# Designing a nanobody against a DUF1883 domain-containing protein

The target is a DUF1883 domain-containing protein from Enterobacterales.

Target sequence: MTYTHQKIHLNTGDTVVIQSTHQCCAFLLCDADHASFLSGCEFAHSGFSGPIRSTPIQLRAPCTGMWNILLMFDNDQNDIKYSLSVV

Starting nanobody, numbered sequentially rather than by an antibody scheme: QVQLQESGGGLVQPGGSLRLSCTASESILSMLIVGWYRQISGKERELVARIFIAGDVPDYSDSVKGRFTITRDNTKNTVYLQMNSLKRGDTAVYYCNAYRFRDEELLDIWGQGTQVTVSS

The predicted pose of the binder on its target:
Amino acid sequence: MTYTHQKIHLNTGDTVVIQSTHQCCAFLLCDADHASFLSGCEFAHSGFSGPIRSTPIQLRAPCTGMWNILLMFDNDQNDIKYSLSVV
Amino acid sequence: QVQLQESGGGLVQPGGSLRLSCTASESILSMLIVGWYRQISGKERELVARIFIAGDVPDYSDSVKGRFTITRDNTKNTVYLQMNSLKRGDTAVYYCNAYRFRDEELLDIWGQGTQVTVSS
């Protein structure tokens, strides 16, 4: 299993749309929750989309600010391709 | 070092039920994913069921949907696999698996496995 991390500014109600060549799940985390996540502590999230076969994955920003987007993939091969856009 | 302890395997007749337990040595609330894989003799290890802790979202292989149910008890640090309507093709060693971070490194944790045998 592999993961990616991207930090992005979002306004309230913005939707992050993710399309991927592989089944994945996605987390929307504030900085504090992201730090807890990486340290192996109990953590919260502001959005989660579990592994679903159909893409795109959609995560909605609950408020304006800097957000951490984590994508986790079952495949640890380097042929994973994905796009991230905001609508 | 997180350890996973499986229990509940055994011999059961077709159509029967078993409940597997996986107890973690640390809080499962710090895990990303906890689940079950199985290895049918002569085959590669395959996903059976897993739960994404953050969203409490189960994910099942097609071969077990509607028959198996994954649940958790956070107070016991335990994940359960209820296996109903068992078939001879479900005979395998069942492994508990978890993913977590420690110091920004993603760790892949496995139990030792428990045998499930479906035979008349």

All structures and changes in binding described here are computational predictions, not laboratory measurements.

## The interface around target M1, L38 and D74

The first design makes the edits I33M, Y99L and E104V in the nanobody, and it scores far below its parent, the starting sequence. In the parent, I33 of CDR1 and Y99 of CDR3 both lie against target M1. E104, also in CDR3, rests on target L38 and forms a backbone-to-backbone hydrogen bond with it. The edits reshape both side chains around the methionine and place a β-branched residue where the loop meets the target's helix. Either change could disturb the fit, but the model finds no reliable binding arrangement to inspect. The edits are dropped.

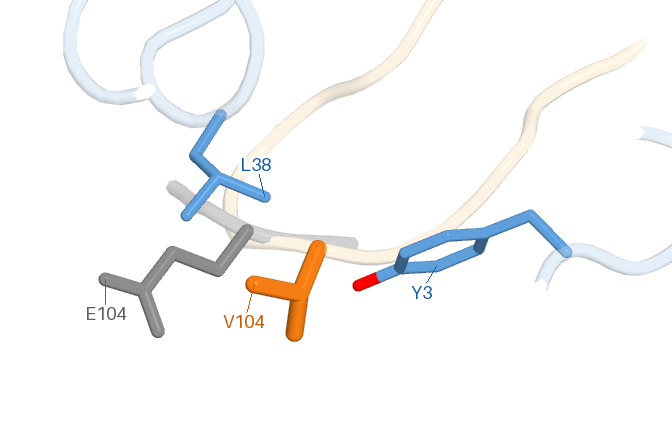
E104V near target Y3 and L38, with the old side chain in gray, the new one in orange and target residues in blue. The close-ups each come from a single predicted structure, whose polar contacts are dashed; the discussion ignores those that don't recur across predictions.

The next design combines L32M, R50Y and F101Y. The modelled interaction gets much weaker, with no dependable placement of the binder, so the parent stays. Its L32, in CDR1, sits among target F37, F43 and M72, while F101, in CDR3, meets target Y3, F37 and L38. Both sites are hydrophobic, and a more flexible chain or an added hydroxyl may suit them less well. Tyrosine also lacks the charge with which R50, in CDR2, forms a salt bridge to target D74. These possible costs cannot be separated here.

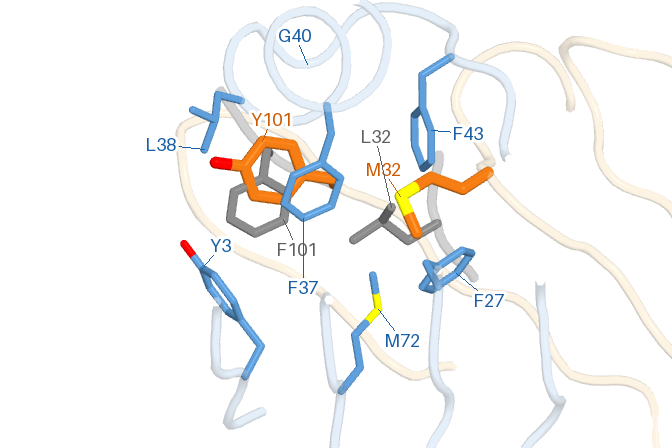
F101Y and L32M among target residues including Y3, F37, L38, F43 and M72.

With D103G alone, the design scores about level with the parent. D103 in CDR3 only grazes target L38 and S39, whereas the glycine makes a backbone hydrogen bond with L38. Meanwhile, binder E104 gives up its own hydrogen bond and packing there, and binder R100 loses its hydrogen bond to the backbone of target G40. The loop appears to trade one set of contacts for another, and the edit is not kept.

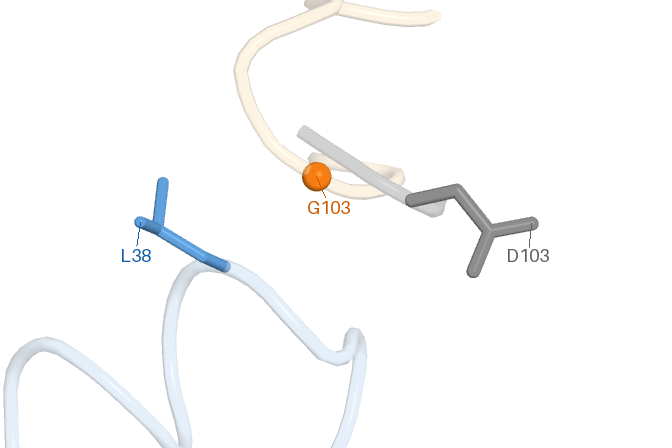
D103G beside target L38.

R50G, also made alone, is expected to give a much weaker binder. Glycine removes the side chain that pairs with target D74, and the complex can no longer be modelled with confidence. This single edit shows that the prediction depends on R50, probably through its salt bridge, although the arginine's bulk may matter too. Its replacement could also have been enough to undo the second design. R50 stays.

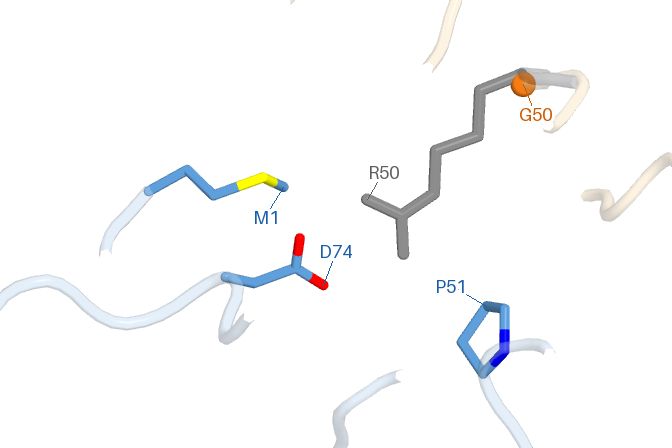
R50G laid onto the parent's pose, with target M1, P51 and D74.

The edits I33F, Y99F and E104D come next, and the modelled interface deteriorates sharply. Phenylalanine puts a larger, rigid group at binder position 33 beside target M1, Y99F removes a hydroxyl near the same methionine, and aspartate shortens the side chain that lay on target L38. Crowding around M1 is plausible, but without a trustworthy structure it remains a guess. The starting sequence is still the parent.

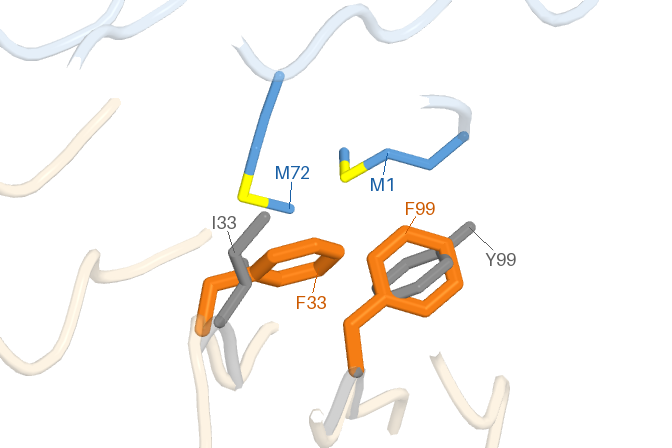
Y99F and I33F laid onto the parent's pose, near target M1 and M72.

## The CDR2 turn and the rim of the interface

A design with serines at three sites, L29S, A54S and G55S, scores far below the parent and is set aside. In the parent, L29 of CDR1 leans on target E42. In CDR2, A54 lies against target F27 and F48 and hydrogen-bonds through its backbone to target H45, while G55 only brushes F48. A hydroxyl pressed against aromatic rings may lose its water without finding a replacement partner. That could explain the result, though the binder's position is too uncertain to confirm it.

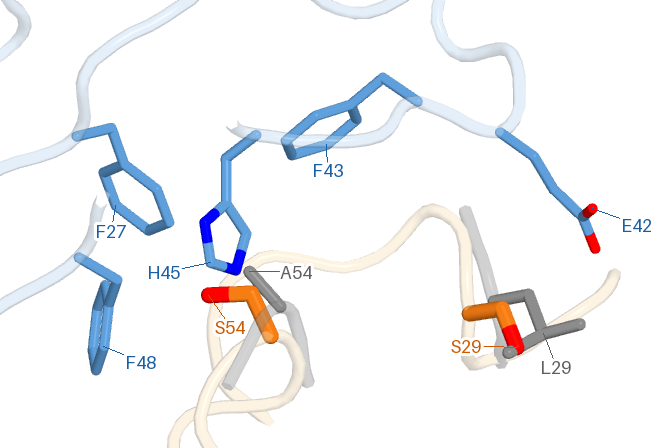
A54S and L29S near target F27, E42, F43, H45 and F48.

With G55P, Y99M and E105K, the modelled interaction gets much stronger, and this design becomes the parent. Where glycine offered almost no surface, the proline ring lies against target F27, H45 and F48. Binder M99 takes over the tyrosine's contact with target M1, and position 105 in CDR3 has no lasting target contact as either glutamate or lysine.

The surrounding contacts also shift. Binder S30 now meets target C41, binder L106 reaches target T2, and binder L32 exchanges target F37 for F27. Binder A54 loses both its contact with target F27 and its hydrogen bond to target H45. Covering the aromatic patch with nonpolar atoms is an attractive explanation for the gain, but the three edits arrive together and none can take sole credit.

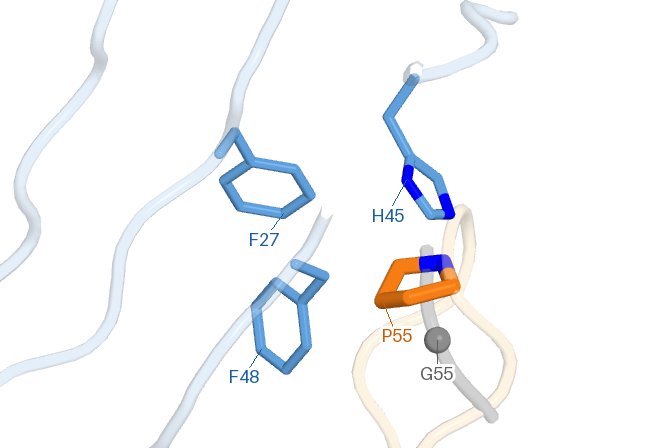
G55P against target F27, H45 and F48.

Adding V34M, P58L and E104G gives a design that scores above the new parent and replaces it. Neither position 34 in CDR1 nor position 58 in CDR2 touches the target consistently, before or after. Position 104 by now only skims target Y3, and it does the same as glycine. The contacts do not explain the gain, which may arise indirectly from the shape or flexibility of the loops.

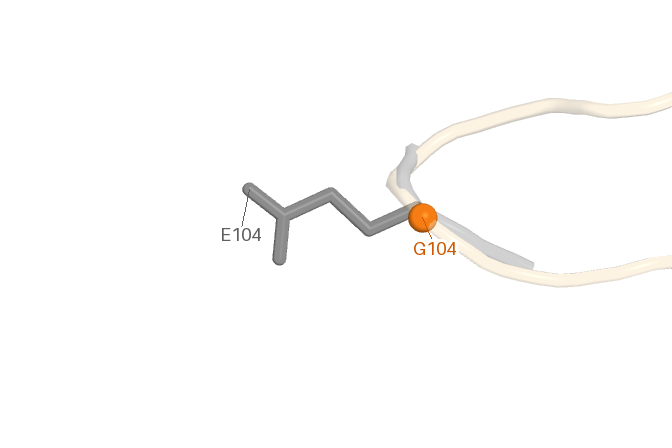
E104G, with no target residue close enough to be drawn.

The combination of R50S, P55Y and L106F is expected to be a far weaker binder. Serine cannot keep the salt bridge to target D74, and tyrosine is much larger than the proline that fits against target F27, H45 and F48. Phenylalanine also enlarges the CDR3 residue lying along target M1, T2 and Y3. No convincing complex emerges, and the edits are discarded. Given the result of R50G, losing the arginine may be sufficient, so this design says little about the two aromatic edits.

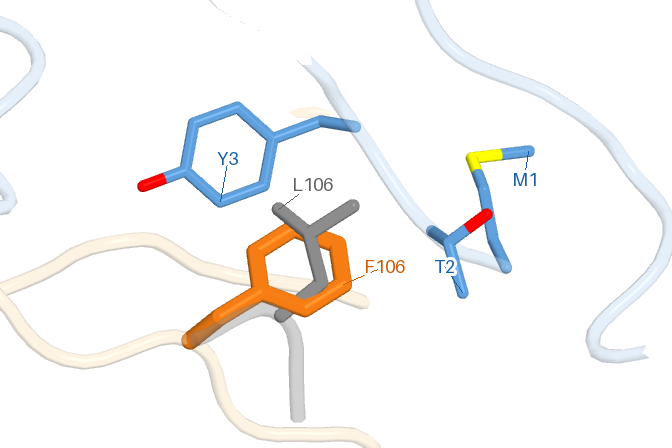
L106F laid onto the parent's pose, beside target M1, T2 and Y3.

D103G is tried again in the current parent, and the modelled interaction is essentially unchanged. This time neither aspartate nor glycine holds a contact with the target. In both backgrounds, the side chain at this position seems to contribute little. The parent keeps D103.

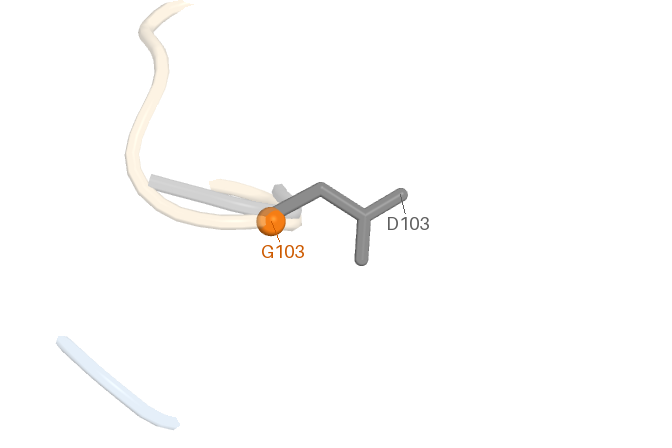
D103G, with no target residue within drawing range.

With P55A, the modelled interface improves, and the edit is carried forward. Alanine keeps the contacts with target F27 and F48 but gives up proline's contact with target H45. Next door, binder A54 recovers its packing on F27 and its backbone hydrogen bond to H45. A methyl group seems large enough to engage the aromatic rings while leaving the turn room to settle. The benefit of an edit can thus appear in a neighbour's contacts, even when the edited residue itself touches less.

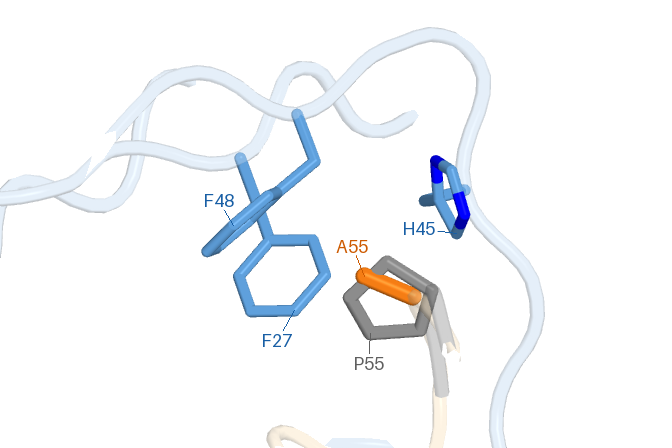
P55A beside target F27, H45 and F48.

## The aromatic patches around target F27 and F37

F101W scores far below the parent. Tryptophan touches the same target residues as phenylalanine, Y3, F37 and L38, and the only contact lost is between binder L106 and target Y3. The larger ring may fit the site poorly and displace its neighbour, although that small visible change hardly accounts for so large a drop. Touching the same residues does not guarantee an equally good fit. F101 is retained.

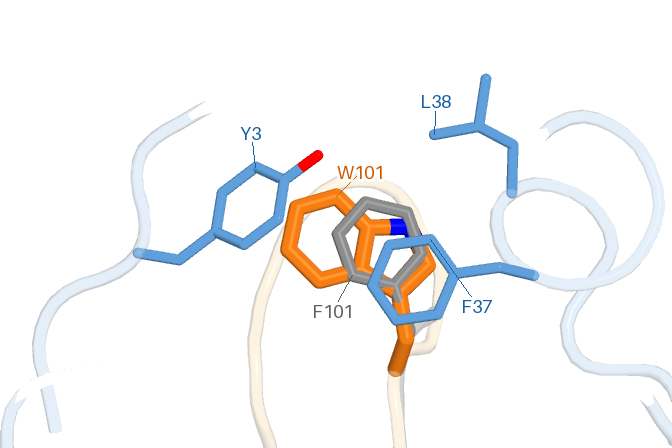
F101W against target Y3, F37 and L38.

When S30N, A55V and L106P are made together, the modelled interaction gets much weaker. Asparagine enlarges the CDR1 residue next to target C41, and valine adds a branch where alanine meets target F27 and F48. Proline constrains the CDR3 backbone and removes the leucine that spans target M1, T2 and Y3. Each edit could spoil a close fit, and the model cannot place the binder firmly enough to tell which does. None is kept.

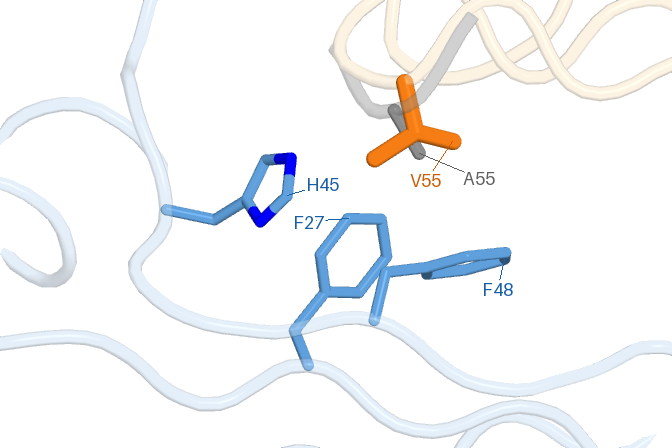
A55V near target F27, H45 and F48.

The design carrying L32F, A54L and L106V is also expected to bind far more weakly than the parent, which remains in place. There, binder L32 nestles among target F27, F43 and M72, and binder A54 lies against F27 and F43 while hydrogen-bonding to target H45. Enlarging both residues may overfill the same small region. Valine, meanwhile, has less reach than leucine along the target's N-terminus. All three replacements are hydrophobic, yet no well-defined complex results, which suggests that shape matters as well as polarity.

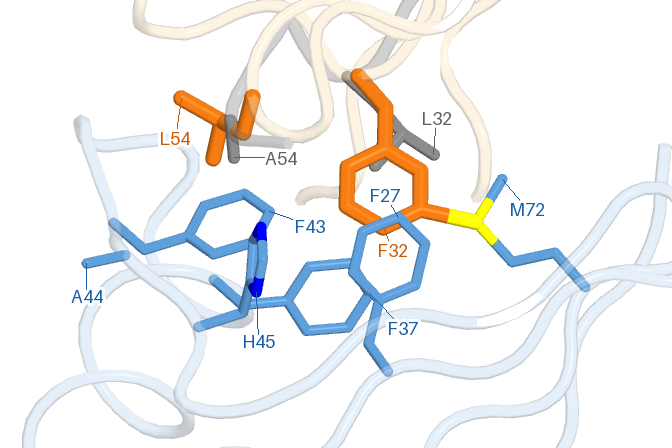
L32F and A54L among target residues including F27, F37, F43, H45 and M72.

With the single edit A55I, the modelled interface deteriorates severely and the binder has no reliable docking position. Isoleucine is chemically suited to target F27 and F48, so its size and β-branching are the likely obstacles. The compact ring of proline was accommodated here, but a branched chain apparently is not. This also makes valine and tyrosine at position 55 reasonable suspects in the earlier combinations. Alanine stays.

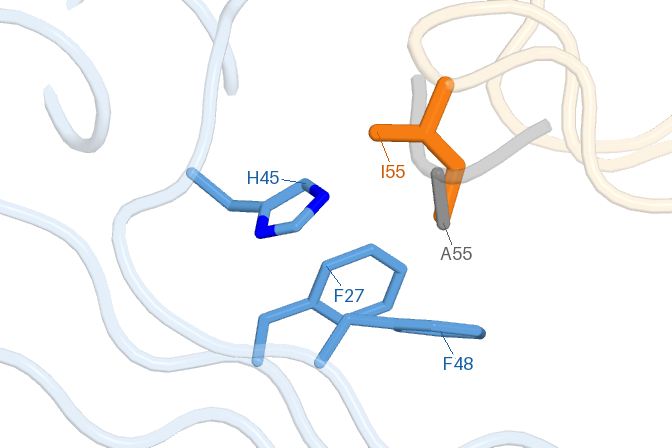
A55I near target F27, H45 and F48.

## Loop contacts near target E42, Y3 and F48

L29S, A54S and M99F together yield a design that scores below the parent, though the complex is still well defined. Binder S29 stays against target E42 and adds a hydrogen bond to it. Binder S54 still touches target F27 and F43, but a hydrogen bond to the backbone of F43 replaces the one to target H45. Binder F99 keeps the contact with target M1, and binder L32 regains target F37.

The new polar contacts bring no net benefit, perhaps because such hydrogen bonds must compete with water. The loss cannot be assigned to any one edit, and all three are dropped.

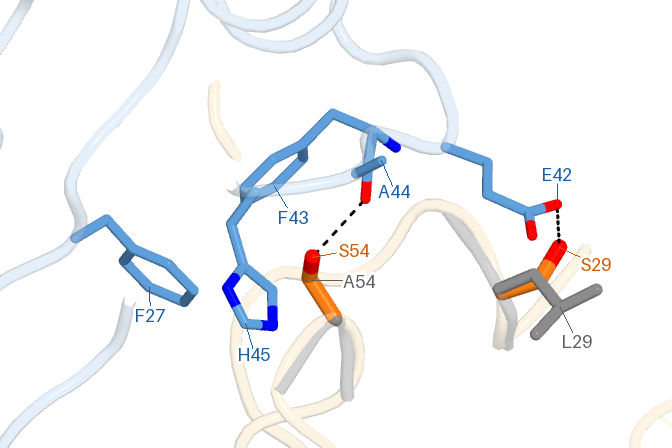
A54S and L29S with target F27, E42, F43, A44 and H45.

F101I leaves the modelled interaction about as strong as before. Isoleucine covers target Y3, F37 and L38 as phenylalanine did, and binder G104 gains a backbone hydrogen bond to Y3. An aromatic ring is therefore not required at position 101. Taken with F101W, the result suggests a site that accepts a moderately large hydrophobic group but has a size limit. With no clear gain, the parent keeps F101.

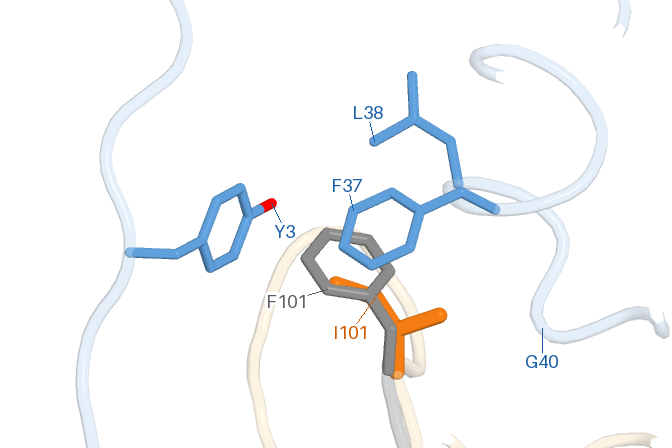
F101I among target Y3, F37, L38 and G40.

A55S is expected to be a much weaker binder, and the model no longer settles on a complex. Serine adds only an oxygen to the alanine lying against target F27 and F48, so polarity is a likelier cause than bulk. This casts light on the earlier three-serine design. Serines at positions 29 and 54 have since proved compatible with a defined complex, albeit in a different parent, which points to serine at 55 as the main suspect. The edit is rejected.

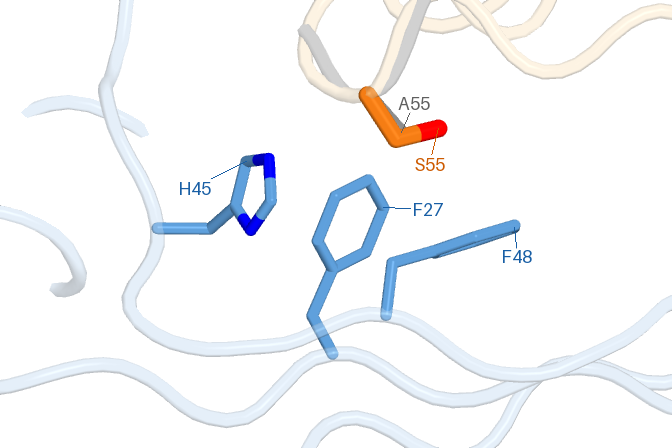
A55S laid onto the parent's pose, near target F27, H45 and F48.

K105E restores the original glutamate, and the design scores on a par with the parent. Neither side chain makes a persistent contact with the target, so reversing the charge has little to act on. The large gain from G55P, Y99M and E105K therefore probably owed little to the lysine. K105 remains, since the reversal offers no advantage.

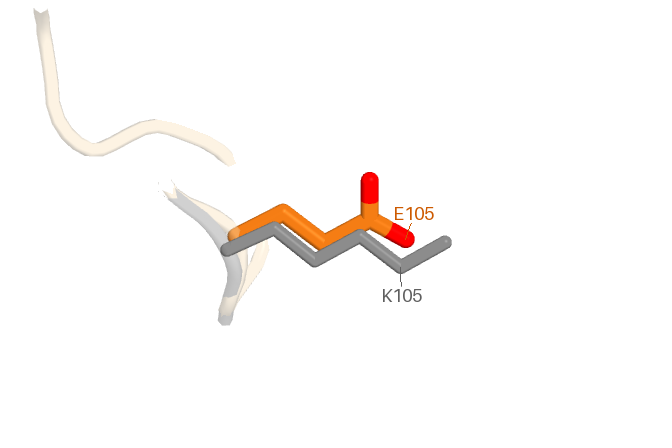
K105E, with no target residue near enough to be shown.

## What this target wants from a binder

The best design is the one produced by P55A. It differs from the start by V34M, G55A, P58L, Y99M, E104G and E105K. It is expected to be a much stronger binder than the starting nanobody, and its interface is modelled with confidence.

Final sequence: QVQLQESGGGLVQPGGSLRLSCTASESILSMLIMGWYRQISGKERELVARIFIAADVLDYSDSVKGRFTITRDNTKNTVYLQMNSLKRGDTAVYYCNAMRFRDGKLLDIWGQGTQVTVSS

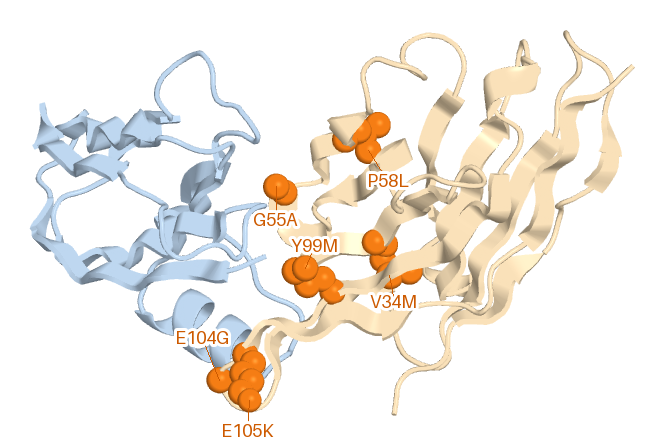
The final complex, with the target in pale blue, the binder in pale orange and the side chains that differ from the start as orange spheres.

The predictions favor a closely fitted, mostly hydrophobic interface with a salt bridge from binder R50 to target D74. Every design that replaces this arginine scores far lower. Elsewhere in CDR2, binder F52 covers target C25, F48 and P51, with V57 against F48 and D59 against P51, although these three binder positions were never varied.

The clearest preference is at binder position 55, where target F27 and F48 call for a small, nonpolar side chain. Alanine does best and proline is accommodated, while both the polar serine and the bulky isoleucine are strongly disfavored. Alanine is also the safest choice at binder position 54, where the backbone hydrogen-bonds to target H45.

In CDR3, the predictions favor phenylalanine or isoleucine at position 101 against target Y3, F37 and L38, and they disfavor tryptophan. Binder I33, M99 and L106 surround target M1, binder L32 sits among target F27, F43 and M72, and binder L29 and S30 meet target E42 and C41. These positions were edited only in combination, so their individual needs are less certain. Positions 103 and 105 tolerate the changes tried. Overall, the predictions favor keeping the salt bridge and matching side-chain size to each hydrophobic site, while avoiding extra bulk or hydroxyl groups against the target's aromatic rings.